Nanobody design against an RRM domain-containing protein

The target is an RRM domain-containing protein from Protostomia.

Target sequence: MVSSLEENILESTVIRARGLPWQCTDQDVAKFFRGLDIEKGGVALCLSSQGRRNGEALVRFSTVEHRELALRRHKHHIEQRYIEVYKASGRDFLNVAGGK

Starting nanobody, numbered sequentially along the chain: QVQLVESGGGLVQTGGSLRLSCAASGRTSSIIESGWFRQAPGKEREFVSSIGRGGGYTFYANSVKGRFTISRDNAKNTVYLQMNSLKAEDTAVYYCAAETKDSPRRSSEDLPEYWGQGTQVTVSS

Co-folded model of the target and the binder:
């Protein structure tokens, strides 16, 4: 767990991507956000309650600026499949990346 | 609404091949990903393979890579799973599944939302 200060910083650098291909990898997520600086280990692929990948990922960027740029990729496409991008909390990222 | 109907299952010896078909009907233009899952007796349903609408990506479970090939025929609204070098472990009911652009991807519990009835594949050793 990180400190309260680091949690506040993470709050402004995380997004949730939705609509990903069923078996999308973290490398595929990184390609969608090409040109933006993702922190090392900054892609967390989400699972359903049944343990299957659910087409969502949490992504942590190195800066607030890059997080804001990532939000602008909302409804950009991968092969006629558009990807939704939303603000997400740093706690959501830590929970998924830390072994949920 | 989308309906999925699988065919092509059957009994085959190890090392053999089968080709499964998944014919889609209804609002097939709304499909954005199609694929195959399988369920062996006493086991949970597991992912096998999927293909995107534009054909720009495919995925395979590690257990089937190199042996199974997914493909699609857009004119027939049909997805195929070519299964080669079959093993006893491949014995299962195979289900076609699909996701549409009309479905909200807001709940992880609901995806994929369309399923066929399944076709039995039995690999005798």
């Amino acid at each position: 767990m990180v400190s309260s200060l680091e949690e506040n910083i993470l709050e402004s650098t995380v997004i949730r991507a939705r609509g990903l291909p069923w078996q999308c990898t973290d490398q595929d997520v990184a390609k969608f956000f090409r040109g933006l600086d993702i922190e090392k280990g900054g892609v967390a692929l989400c699972l359903s309650s049944q343990g299957r990948r659910n087409g969502e990922a949490l992504v942590r960027f190195s800066t607030v600026e890059h997080r804001e740029l990532a939000l602008r990729r909302h409804k950009h496409h991968i092969e006629q499949r558009y990807i939704e991008v939303y603000k997400a909390s740093g706690r959501d990222f830590l929970n998924v990346a830390g072994g949920k | 609404q989308v309906q999925l109907v699988e065919s092509g299952g059957g009994l085959v010896q190890t090392g053999g091949s089968l080709r499964l078909s998944c014919a889609a009907s209804g609002r097939t233009s709304s499909i954005i990903e199609s694929g195959w899952f399988r369920q062996a007796p006493g086991k949970e349903r597991e992912f096998v393979s999927s293909i995107g609408r534009g054909g720009g990506y495919t995925f395979y479970a590690n257990s089937v890579k190199g042996r199974f090939t997914i493909s699609r025929d857009n004119a027939k609204n049909t997805v195929y799973l070519q299964m080669n070098s079959l093993k006893a472990e491949d014995t299962a009911v195979y289900y076609c599944a699909a996701e549409t652009k009309d479905s909200p991807r807001r709940s992880s519990e609901d995806l994929p939302e369309y399923w066929g009835q399944g076709t039995q594949v039995t690999v005798s050793s």

All structures and binding outcomes here are computed, not measured.

How does the G52L mutant bind compared with the starting design? It is predicted to bind more tightly and becomes the best design so far. In the binder's CDR2 loop, glycine makes no lasting contact, whereas leucine rests against target P21 and E79, probably filling empty space. Nearby, the backbone of binder G54 gains a hydrogen bond to target E79.

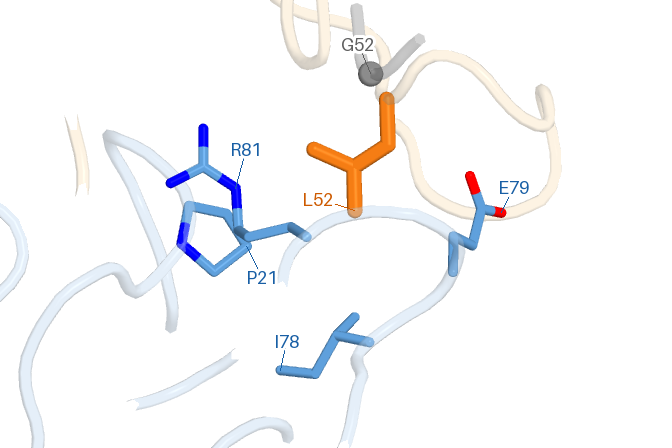
G52L near target P21, I78, E79 and R81, with the old side chain gray, the new one orange and target residues blue. The close-ups each come from a single predicted structure, whose polar contacts are dashed; only those that persist from model to model count as bonds in the text.

Any binding penalty from I32V/G56T/Y57W/F59W? None; predicted binding improves, and all four are kept. In CDR1, V32 still touches target R81. In CDR2, T56 adds a hydrogen bond to target E79, W57 extends to target D28 and K31, and W59 gains hydrogen bonds to target D28 and the Q23 backbone. Tryptophan's broad ring and hydrogen-bond donor plausibly suit this partly polar patch, but no single substitution can take the credit.

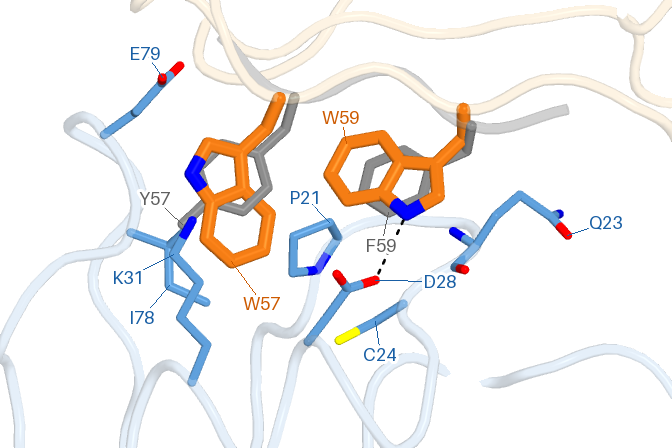
Y57W and F59W near target P21, Q23, D28, K31, I78 and E79.

True or false: compared with the best design so far, S50P/A97E/A98Y changes binding very little. False; predicted binding deteriorates sharply. Binder S50 in CDR2 lies against target W22, which A97 and A98 in CDR3 graze. The mutant cannot be placed reliably, so its contacts are unknown. Proline may distort the backbone, or the larger side chains may crowd the site.

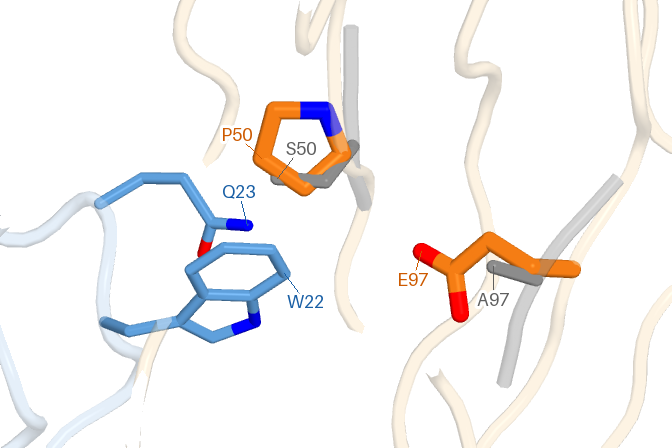
S50P and A97E near target W22 and Q23.

Does R105S weaken the interaction? No, the modelled interaction is essentially unaffected, and the substitution is not kept. This CDR3 position gives up only a faint touch on target N54. Binder R106 gains contacts with target Y82 and E84, while binder L111 leaves target R52.

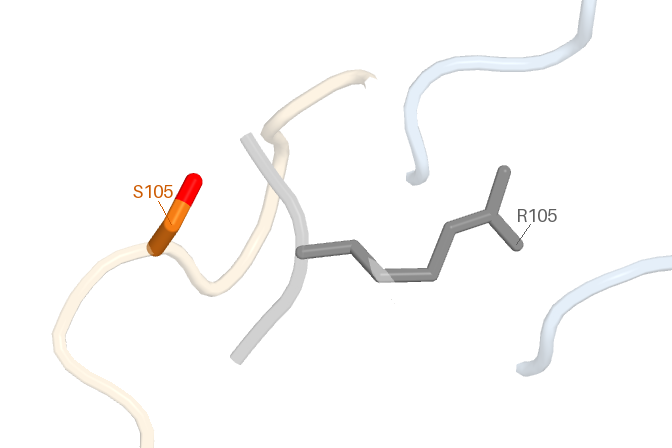
R105S, with the old binder laid onto the new pose and no target residue close enough to draw.

Is binding enhanced by V32I/L52G/W57Y/W59F? No, it is predicted to be greatly diminished. These reversions remove binder L52's contacts with target P21, I78 and E79, binder W57's reach to target K31, and both hydrogen bonds of binder W59. Binder Y57 does bond to target D28, and I32 still meets target R81, so the smaller CDR2 side chains seem the likely cause.

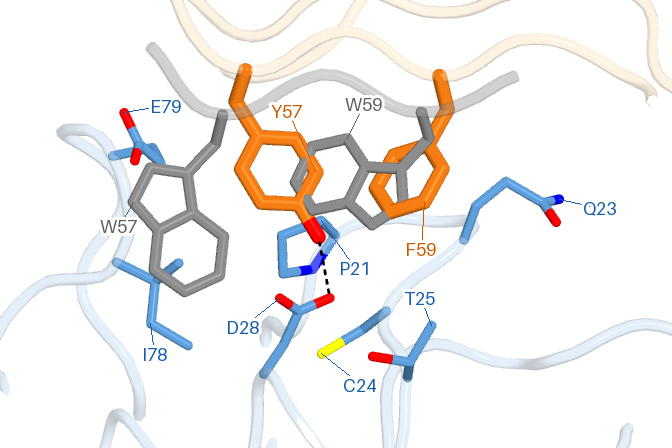
W57Y and W59F near target P21, Q23, D28, I78 and E79.

Is E33L/W59F/S107Y/P112W a gain or a loss for binding? A large predicted loss, with no dependable model of the complex. Leucine cannot reproduce the hydrogen bonds from CDR1 residue E33 to target W22, or its salt bridge with target R81. Phenylalanine lacks binder W59's donor, and the CDR3 substitutions add bulk near target N54 and W22. Any of these could contribute.

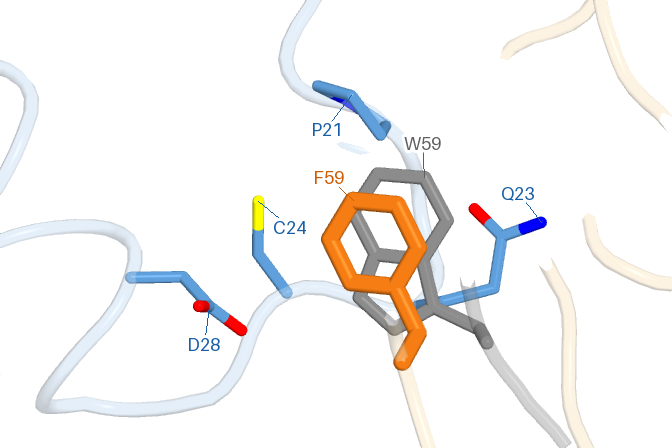
W59F near target P21, Q23, C24 and D28.

How does E99Y/D110L/P112L bind compared with the best design so far? It is predicted to bind far more weakly, and its placement is uncertain. In CDR3, E99 and P112 both contact target W22 beforehand, while E99 and D110 form salt bridges with target R81 and R52, respectively. Removing both acids probably costs those pairings, although losing the proline may also matter.

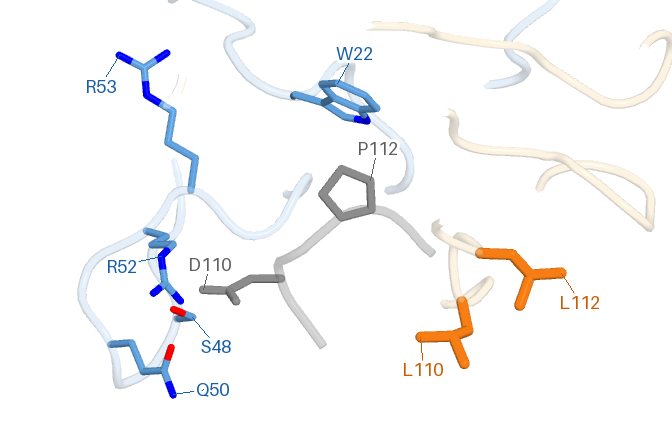
D110L and P112L, laid onto the earlier design's pose, near target W22, S48 and R52.

Any binding penalty from S34G/T56M/R105G? Yes, a predicted penalty. Binder M56 touches target E79 and keeps the backbone bond, but loses threonine's side-chain hydrogen bond. Binder positions 34 and 105 make little contact before or after, though glycines there might loosen the structure.

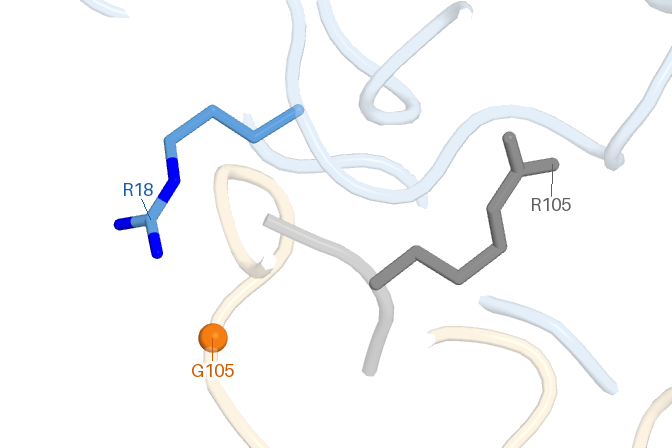
R105G near target R18, with the old binder laid onto the new pose.

True or false: R106F changes binding very little. True, as modelled, and it is not adopted. Phenylalanine removes a CDR3 positive charge near target R18 and settles against target R18 and E84. Any benefit may be offset elsewhere, as binder W57 loses its backbone hydrogen bond to target E79.

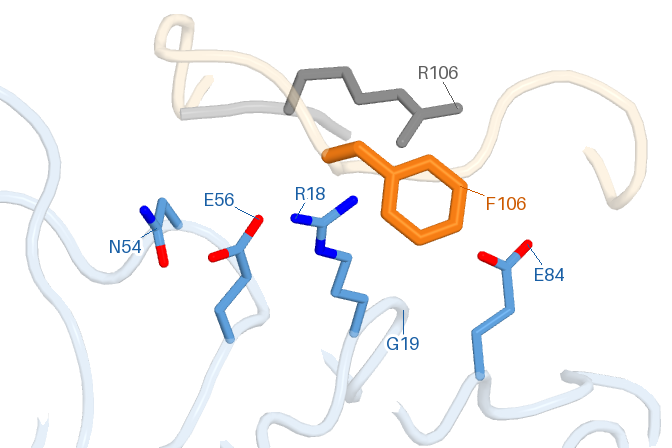
R106F near target R18, G19, N54, E56 and E84.

Does V32L/G54F/T56I/L111P weaken the interaction? Yes, the predicted interaction is much weaker. Binder residue 32 moves from target R81 to Q80, I56 lacks the hydroxyl that bonds to target E79, and P111 loses leucine's contact with target R52. New packing by binder F54 against target E79 and Q80 apparently cannot compensate.

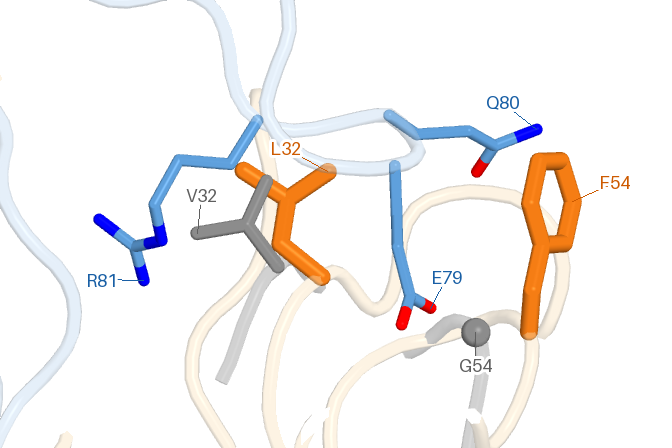
G54F and V32L near target E79, Q80 and R81.

Is binding enhanced by E33S/R53Y/A98P/P112A? No, predicted binding falls steeply. The binder shifts, its positions 33, 98 and 112 all let go of target W22, and the salt bridge from E33 to target R81 disappears. Binder Y53 gains a backbone hydrogen bond to target E79, seemingly too little to make up for the disruption around W22.

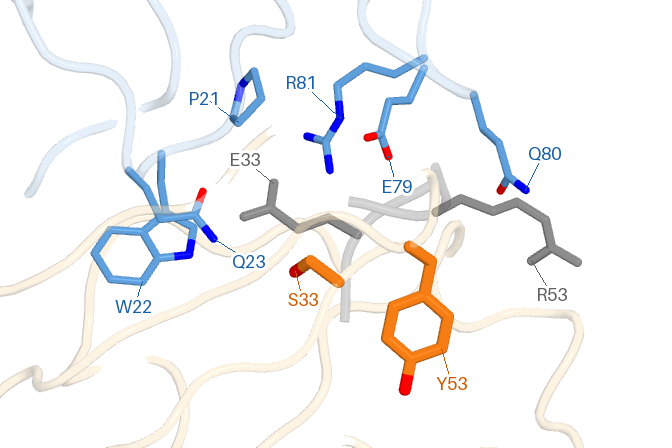
E33S and R53Y near target P21, W22, E79, Q80 and R81.

Is K101Y/S107N/S108G a gain or a loss? A predicted gain, and this mutant becomes the best design so far. All three lie in CDR3. Y101 newly brushes target Y82, N107 trades a light touch on target N54 for one on R18, and G108 just reaches target N54 and E56. Such faint contacts do not explain the improvement.

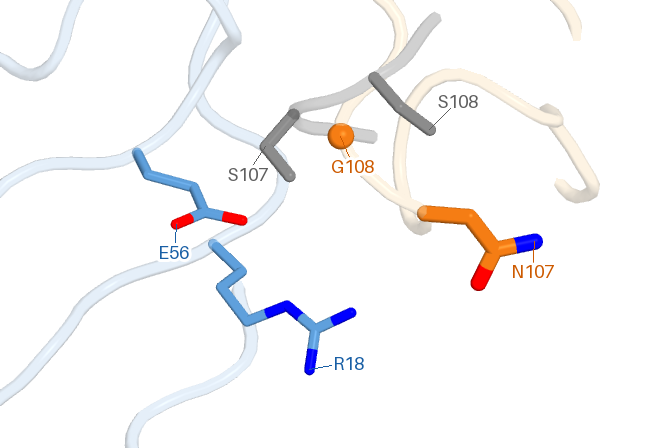
S107N and S108G near target R18 and E56, with the old binder laid onto the new pose.

How does P112F bind compared with the best design so far? It is expected to bind far more weakly. Binder P112 sits against target W22, and with phenylalanine no trustworthy bound arrangement emerges. This lone substitution suggests that the site needs proline's compact ring, its constraint on the CDR3 backbone, or both.

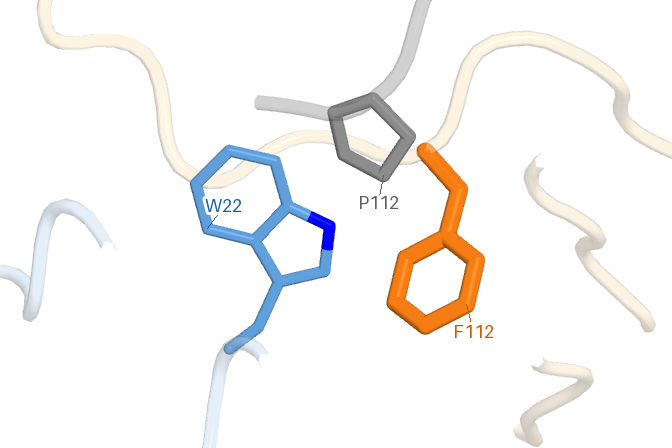
P112F near target W22.

Any binding penalty from W57H/R105H/R106L? Yes, a heavy predicted penalty. Binder H57 hydrogen-bonds to target E79 but gives up tryptophan's coverage of target D28, K31 and I78, while binder L106 loses arginine's hold on target Y82. Binder H105 probably eases repulsion from target R81 but makes only glancing contacts.

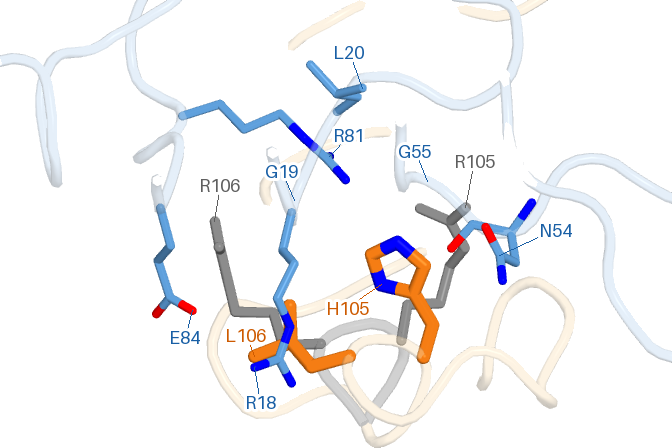
R105H and R106L near target R18, G19, N54, R81 and E84.

True or false: S34N changes binding very little. True; predicted binding is about the same, and serine stays. Either side chain at this CDR1 position only skims target W22, and a new hydrogen bond from binder R105 to the backbone of target R53 brings no evident benefit.

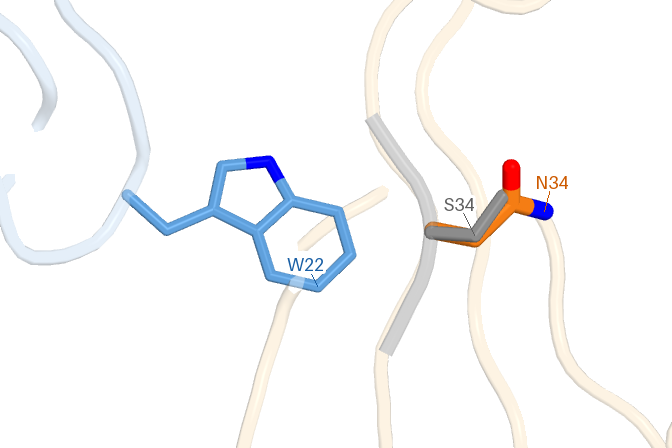
S34N near target W22.

Does S50V/N107T/L111Y weaken the interaction? Yes, severely in the prediction, which leaves the new contacts unresolved. Beforehand, binder S50 meets target W22, L111 meets target R52, and N107 hardly reaches target R18. Branched valine or bulky tyrosine may fit poorly, but their effects cannot be separated.

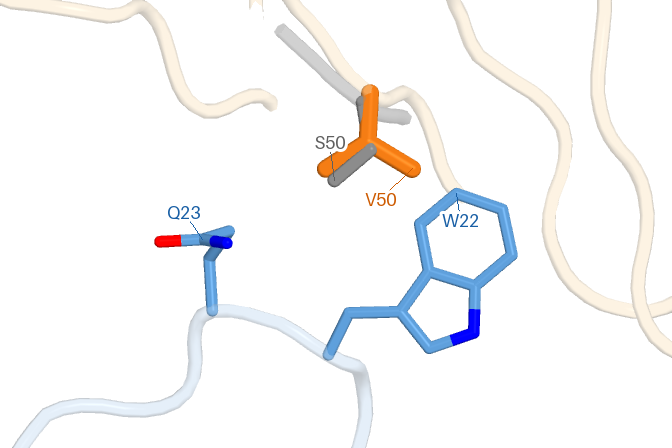
S50V near target W22 and Q23.

Is binding enhanced by G55D? No, predicted binding is diminished. This CDR2 position keeps its backbone hydrogen bond to target E79, while binder L111 loses contact with target R52. The contacts offer no clear cause, though aspartate may repel E79 or strain a turn suited to glycine.

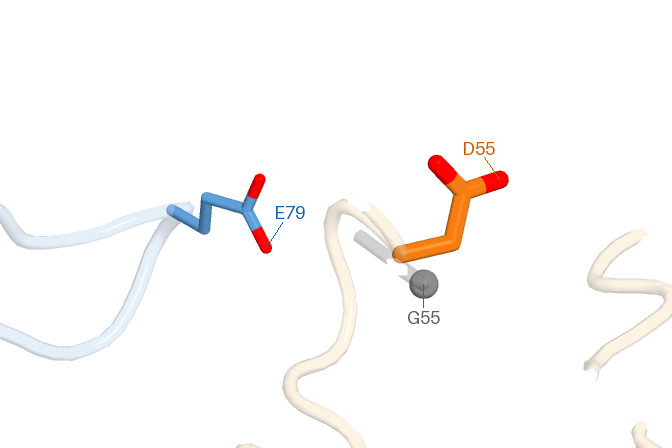
G55D near target E79.

The best design overall carries I32V/G52L/G56T/Y57W/F59W/K101Y/S107N/S108G. It is predicted to bind far better than the starting nanobody, with moderate confidence in the modelled interface.

Final sequence: QVQLVESGGGLVQTGGSLRLSCAASGRTSSIVESGWFRQAPGKEREFVSSILRGGTWTWYANSVKGRFTISRDNAKNTVYLQMNSLKAEDTAVYYCAAETYDSPRRNGEDLPEYWGQGTQVTVSS

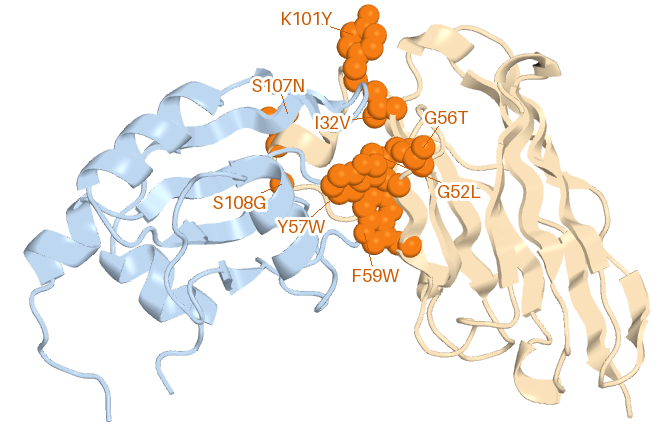
The final complex, with the target pale blue, the binder pale orange and side chains that differ from the start as orange spheres.

The predictions favor a binder that fits closely around target W22, using E33, F37, S50, A97, E99 and P112. They also favor acids facing the target's arginines: binder E33 and E99 opposite R81, and D110 opposite R52, with L111 alongside. In CDR2, they prefer leucine at 52 against target P21, I78 and E79, and tryptophans at 57 and 59 spanning the surface around target D28. Binder G54, G55 and T56 offer backbone hydrogen bonds to target E79, with threonine adding its hydroxyl. Much of this evidence comes from grouped substitutions, so individual contributions remain uncertain.

The predictions argue against phenylalanine at binder position 112 and aspartate at 55, each tested alone. They also disfavor combinations that replace binder S50, remove the salt-bridging acids or shrink the CDR2 tryptophans. Binder positions 34, 105 and 106 tolerate the single substitutions tried, without a predicted gain.